Scientist: An arginine on a helix, ringed by the nanobody's loops, is the landmark of this site on an Rrf2 family transcriptional regulator from unclassified Ignavibacteria.

The target is: MKLSKKSEYALMAVKYIALQQDKTCVTAREIAKNYNLPYELVSKVLQQLTRYNVVLSIQGAKGGYRLGKGTSDISLIDIISAVEPRHQITNCMMEGSSVKDCDHYDCCMIRDPLIKIQNKIDNLLKNITVTEII

The starting nanobody is: QVQLQESGGGLVQAGGSLRLSCAASGSIFGILSMGWYRQAPGKQRELVAAINDEGIINYANSVKGRFTISRDNAANTVYLQMNSLKPEDTAVYYCNVNELPGEFDVYGYWGQGTQVTVSS

Predicted structure:
């Protein structure tokens, strides 16, 4: 499995927020400045993280983002899935896939082992939490 | 500006059920997610359940199998069906709505909270 830049920045953003224990929340501008990234990129990542409840947004003059759950309750798969909903090894393994989505679907003898491998990878990422990467 | 109207809280005996609702009104550009957080006395506000604009649902582990979140997109309303209630579910429940009012930033709106009390 190859992680995109979007997943890298999502992990970096969550890590930064988790390490700001002395702040009530963290702004997209602050994260962008810390990593020397465009504001729009960081904002899009935070939109997806909010959409999937990995972080929560607080409005107002002292607003921004904080973690939606404790660091031991946010897994790496939670973060990756928020920005990469289709993080499968092959197209044949996408949820909602049908015979039409794979040219060799009817005769593919390796699909069952690839599904088992994908499940093992997902379980590994599910068991690694934000606490372990900060 | 978005206003939230919560209802459905109250006192119930353990094992009972309650249904919370939260209607969003006002100038609504786009709702990114809706859900419920709760805060017990002396504890931090924690996620209970949320549903995003794609229909992806996230539950806290402590409520899976007992609580069901749903939304009515035409009414901009989110519901929380709470079954098999336990005394540890006693908390103030806050409706949360996340809106994307501009290009990039998300605005989180919070209800005033509704008390849920589960007696033993």

Numbering runs sequentially along each chain, without an antibody scheme. How do the two meet?

Colleague: The structures and outcomes are all predictions, with no affinity measurements behind them. Your arginine is target R51. Binder L32 in CDR1 rests against it, while in CDR2, N52 hydrogen-bonds to its backbone and D53 and E54 form salt bridges with it. CDR3 covers the target from Y39 to T50 and reaches Q59, and the framework lies against target L56 and K69.

Scientist: What does the binder substitution E99→K do?

Colleague: Computed binding goes up sharply, and this mutant becomes the running best. Neither side chain at this CDR3 position keeps a contact with the target. Elsewhere, binder Y37 and L47 now engage target N53, and binder D53 settles against R51. The charge reversal may act indirectly, but the contacts don't show how.

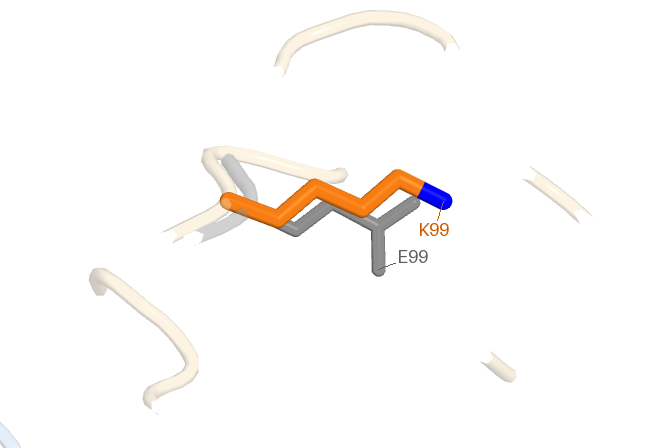
The E99→K site, with the old side chain gray, the new one orange, and no target residue (blue in close-ups) near enough to draw. In every panel, a dashed line is a polar contact in that particular model; the text follows the consensus of the predictions, so the two can differ.

Scientist: Building on that, how about L32→Y/E54→N/N58→R/Y107→R?

Colleague: It underperforms badly in silico and is dropped. The original residues touch target R51, Y52, K69 and Q59, but the mutant has no reliable placement. With all three CDRs altered, no single substitution can be blamed.

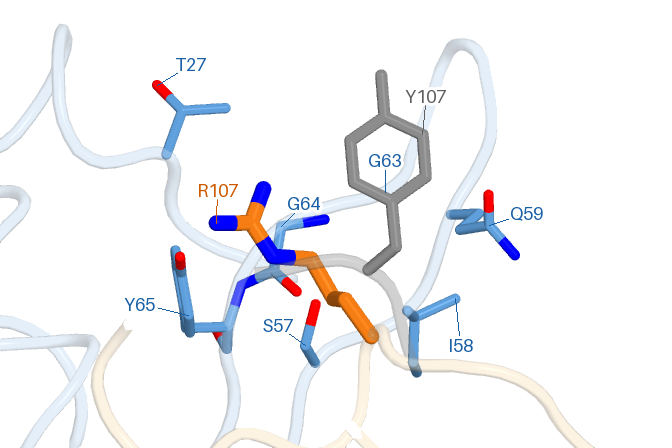
Y107→R laid onto the earlier pose, near target S57, I58, Q59 and Y65.

Scientist: And G30→N, in CDR1?

Colleague: That is predicted to be helpful, so it joins the running best. Position 30 has no lasting target contact before or after, and binder N58 loses a hydrogen bond to target K69, so the contacts leave the gain unexplained.

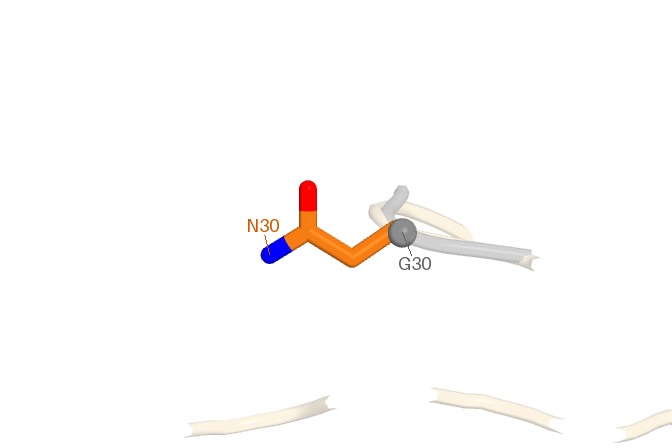
G30→N, with no target residue close enough to draw.

Scientist: What happens with N52→V in CDR2?

Colleague: The modelled interaction gets much weaker, and asparagine stays. Binder N52 lies against target R51 and bonds to its backbone, whereas valine has no polar group for that bond and touches only target Y52. Binder E54 and I56 also lose their hold on that tyrosine, which suggests a disturbance along the loop.

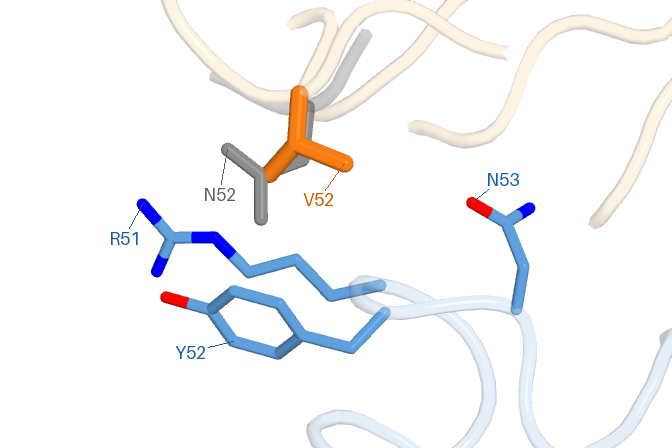
Binder N52→V beside target R51, Y52 and N53.

Scientist: What about S33→N/N52→S/I56→R/D105→N?

Colleague: Computed binding falls steeply, leaving the running best unchanged. The substitutions alter the partners of target R51, Y52 and Y39, along with binder S33, which grazes the target around R51. No dependable pose emerges to show which matters most.

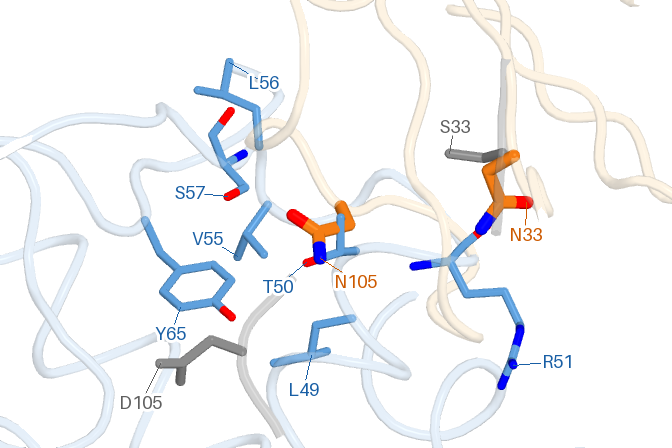
D105→N and S33→N on the earlier pose, with target T50, R51, L56 and S57.

Scientist: Suppose binder E54 is simply shortened, E54→D?

Colleague: It is predicted to be harmless, but brings no gain and isn't kept. This CDR2 acid exchanges a hydrogen bond to target Y52 for a salt bridge with R51, plausibly an even trade.

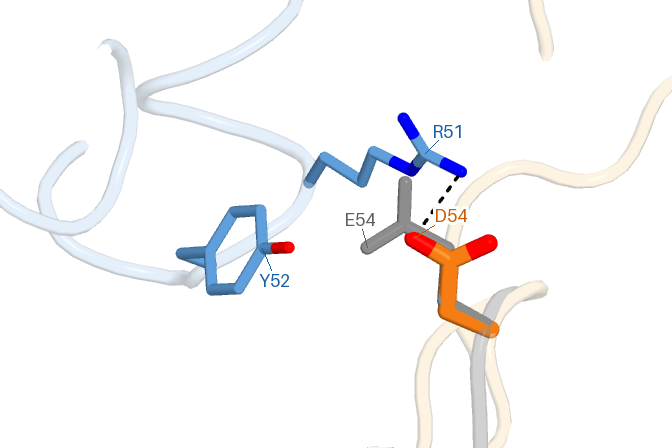
E54→D beside target R51 and Y52.

Scientist: And within the combination F29→D/N52→I/E54→D/G102→S?

Colleague: This mutant outperforms the running best in silico and replaces it. Binder I52 gives up asparagine's hydrogen bond but lies against both target R51 and Y52, while binder S33 now bonds to the R51 backbone. Binder D54 touches and hydrogen-bonds to target Y52, and binder N58 gains a bond to target N53, though I56 loses its packing on the tyrosine. Positions 29 and 102 make no steady contact. Isoleucine may span a surface that valine cannot, but the four substitutions arrive together, so none can claim the credit.

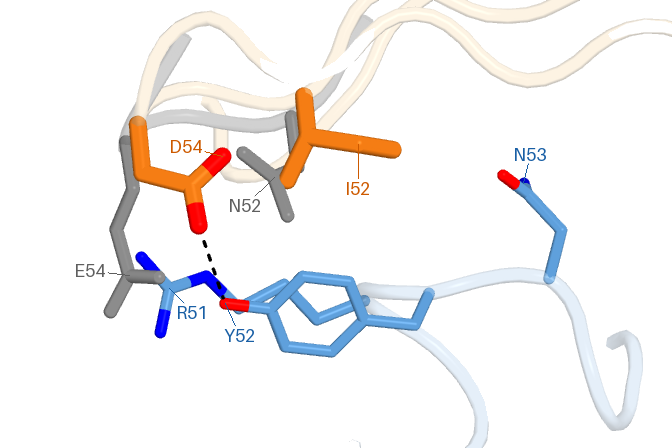
Binder N52→I and E54→D with target R51, Y52 and N53.

Scientist: From there, what does I52→Y/I56→F/E103→H/F104→D give?

Colleague: It is predicted to be very harmful and is discarded. Larger rings in CDR2 might crowd target R51 and Y52, and CDR3 gives up the acid that pairs with target K44 and the ring that lies on E40 and K44. Without a credible pose, the cause stays uncertain.

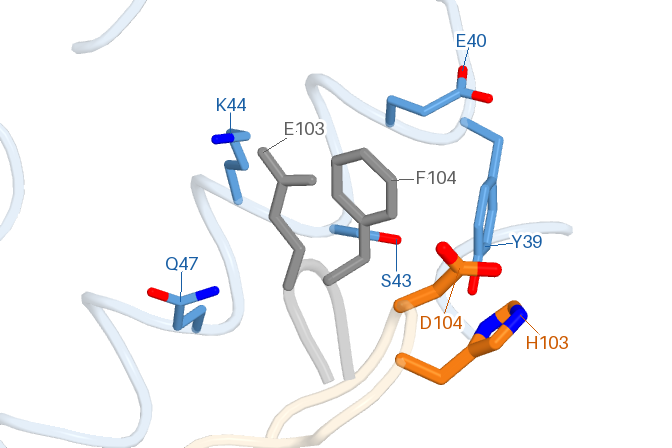
F104→D and E103→H on the earlier pose, near target E40, K44 and Q47.

Scientist: How does the isomer swap I52→L fare?

Colleague: Computed binding goes down, so isoleucine stays. Leucine still touches target R51 and Y52, but binder S33 loses its bond to the R51 backbone, and D54 leaves the tyrosine to pair with R51. Side-chain shape seems to matter here beyond hydrophobicity.

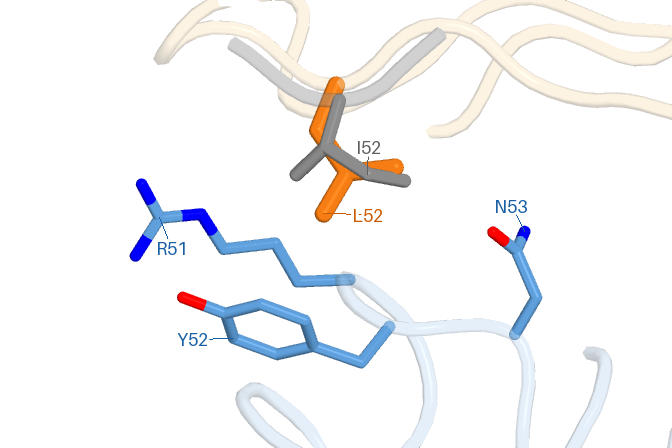
Binder I52→L against target R51, Y52 and N53.

Scientist: What if A50→G removes a methyl from CDR2?

Colleague: The modelled interaction is about as strong as before, and alanine is retained. Either residue only brushes target N53, so the methyl probably contributes little. Binder D54 gains a salt bridge to R51 without evident benefit.

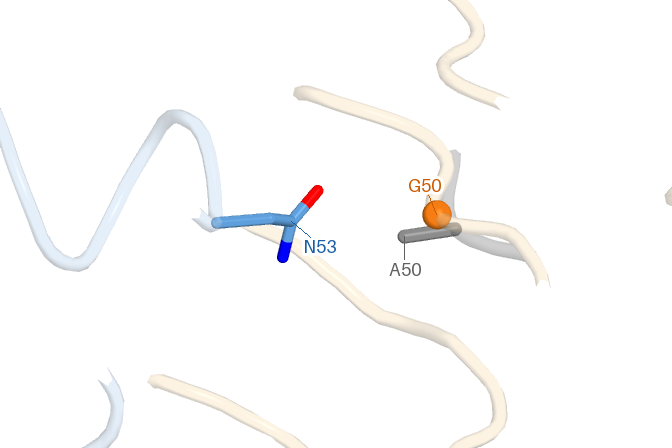
A50→G beside target N53.

Scientist: And L100→M in CDR3?

Colleague: Computed binding holds level, so the running best stands. Methionine rests on target Q47 as leucine does, as might be expected of similarly sized nonpolar chains. New bonds from the backbone of binder S102 and D105 to Q47 bring no clear advantage.

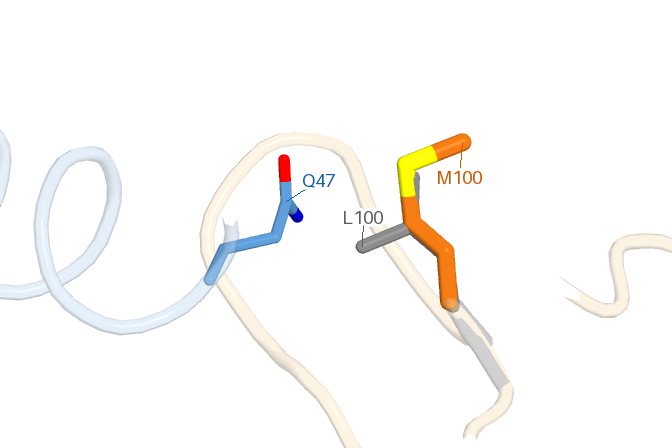
L100→M beside target Q47.

Scientist: Back at binder position 50, what about A50→E?

Colleague: The mutant underperforms severely in silico and is rejected. Alanine sits just within reach of target N53, and with glutamate the complex has no trustworthy arrangement. Since glycine is tolerated, I infer that this spot cannot accommodate a long, charged side chain.

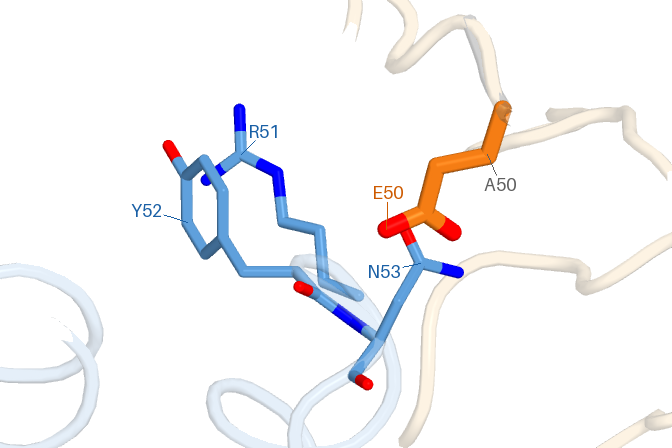
A50→E on the earlier pose, with target R51, Y52 and N53.

Scientist: What does F104→D do alone?

Colleague: It is predicted to be harmless, though it isn't adopted. The CDR3 ring's packing against target E40 and K44 disappears, and aspartate makes no steady contact in its place. That packing appears dispensable, and this substitution alone doesn't account for the earlier loss in the mutant containing it.

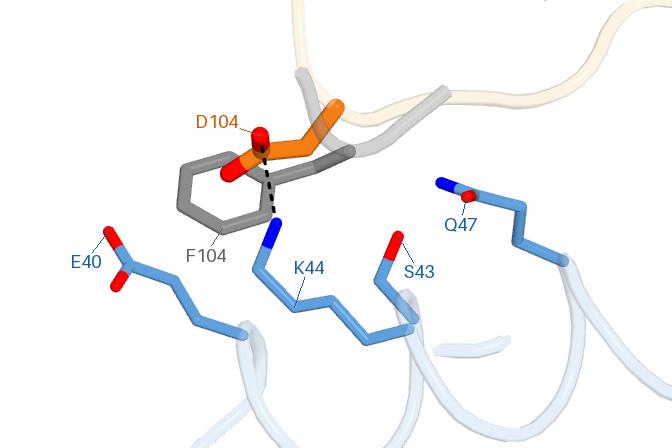
F104→D near target E40, S43, K44 and Q47.

Scientist: How about L32→R in CDR1?

Colleague: The modelled interaction gets far weaker, so leucine remains. Arginine still lies against target R51, but it puts one positive charge beside another where leucine offers a neutral surface. Repulsion is the likely cause.

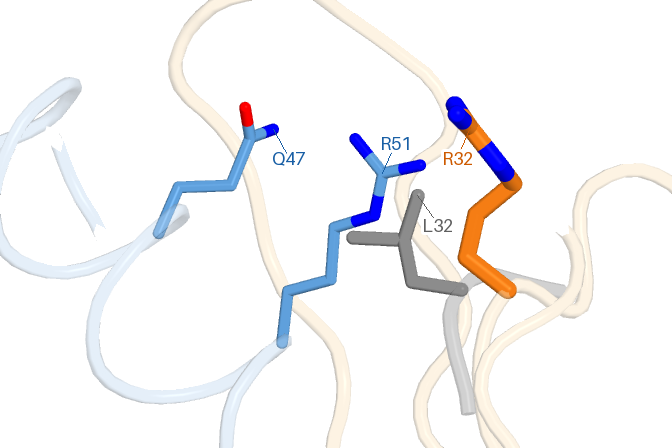
L32→R with target Q47 and R51.

Scientist: And I28→L, in the same loop?

Colleague: Computed binding is essentially unchanged, and the substitution is left out. Neither isomer keeps in touch with the target, which fits that indifference.

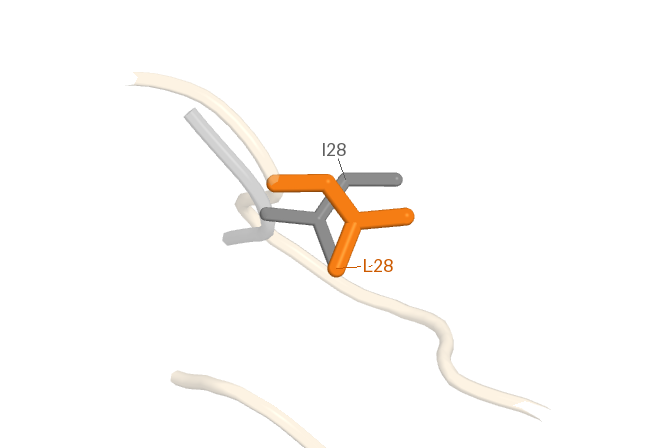
I28→L, with no target residue within drawing range.

Scientist: What comes of L32→S/D53→G/E103→I/G108→Y?

Colleague: A large drop in computed binding, so nothing carries forward. The mutant removes the leucine and aspartate that hold target R51 and the glutamate that pairs with K44. It also adds bulk where binder G108 bonds through its backbone to target Q59. Any of these could hurt, and there is no reliable pose to separate them.

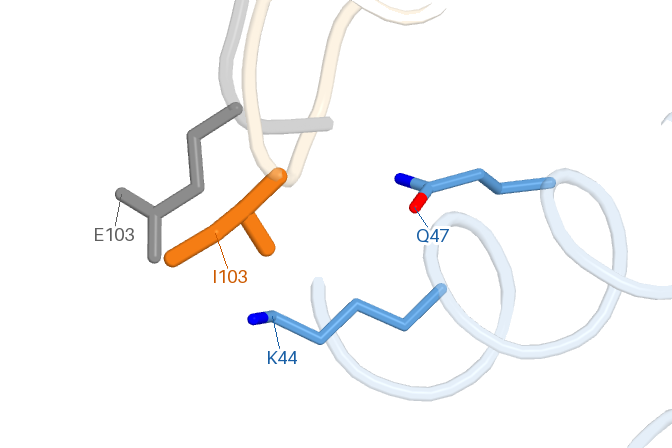
E103→I on the earlier pose, beside target K44 and Q47.

Scientist: What about a small polar residue in CDR2, I52→T?

Colleague: It underperforms in silico, and isoleucine is kept. Threonine touches target Y52 but no longer R51, much like valine, and binder N58 loses its bonds to target Y52 and N53. These short branched side chains may lack the reach to cover both the arginine and the tyrosine.

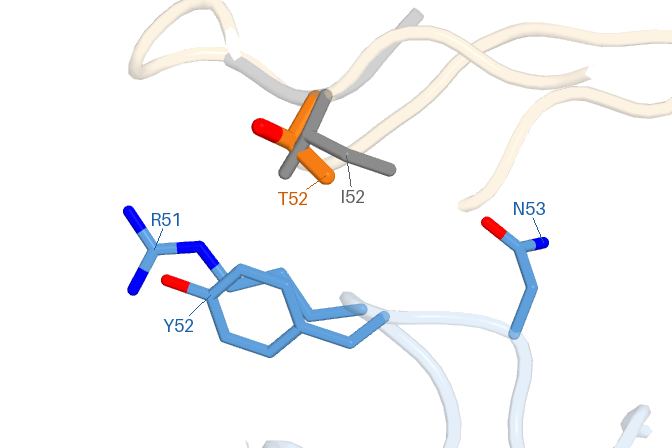
Binder I52→T near target R51, Y52 and N53.

Scientist: And S33→D/D53→A/N58→E/L100→K?

Colleague: That set is predicted to be strongly harmful and is not taken up. It replaces the binder's hydrogen-bonding partners for target R51 through N53, removes an acid paired with R51, and puts a charge by Q47. No convincing complex results, so the individual effects are unknown.

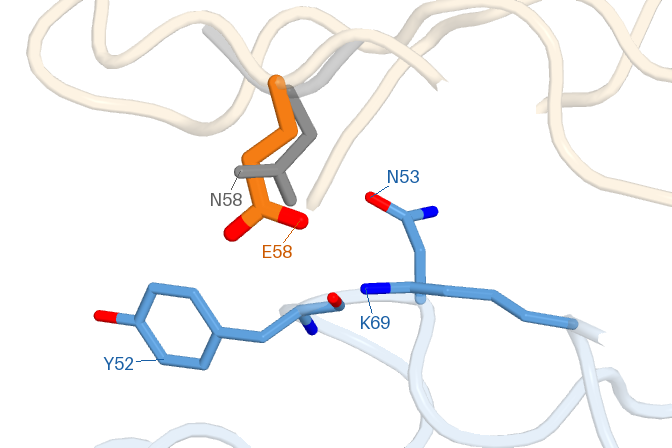
N58→E on the earlier pose, near target Y52, N53 and K69.

Scientist: Which design is best overall, then?

Colleague: The one carrying F29→D/G30→N/N52→I/E54→D/E99→K/G102→S. It far outperforms the starting nanobody in silico, and its interface is predicted with confidence.

Its sequence is: QVQLQESGGGLVQAGGSLRLSCAASGSIDNILSMGWYRQAPGKQRELVAAIIDDGIINYANSVKGRFTISRDNAANTVYLQMNSLKPEDTAVYYCNVNKLPSEFDVYGYWGQGTQVTVSS

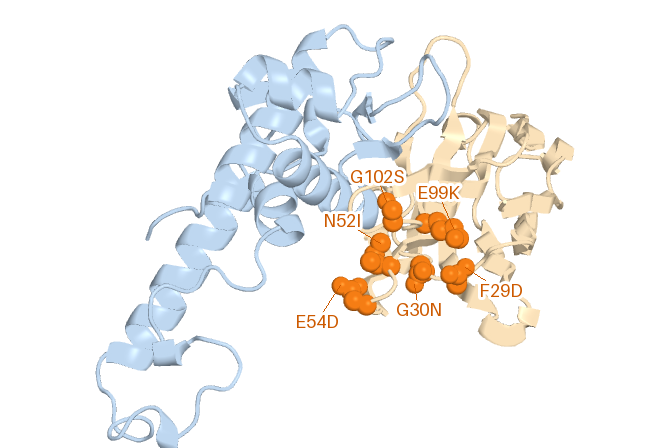
The whole final complex, with the target pale blue, the binder pale orange, and side chains that differ from the start as orange spheres.

Scientist: So what does this target want from a binder?

Colleague: The predictions favor a close fit around target R51, Y52 and N53. On the binder, that means nonpolar L32 against the arginine, acids at 53 and 54, and S33 and N58 bonding to the target backbone, although 33, 53 and 58 are only varied in combinations. At binder position 52, isoleucine is preferred to leucine or threonine, and position 50 should stay small.

In the modelled CDR3, E103 pairs with target K44, leucine or methionine at 100 covers Q47, and Y107 and G108 meet Q59, while the ring at 104 is optional. Framework Y37, L47 and W110 extend the interface over target N53, L56 and K69. Binder K99 and N30 are favored too, despite making no steady contact. The predictions argue against a positive charge at binder position 32, glutamate at 50, and short branched side chains at 52.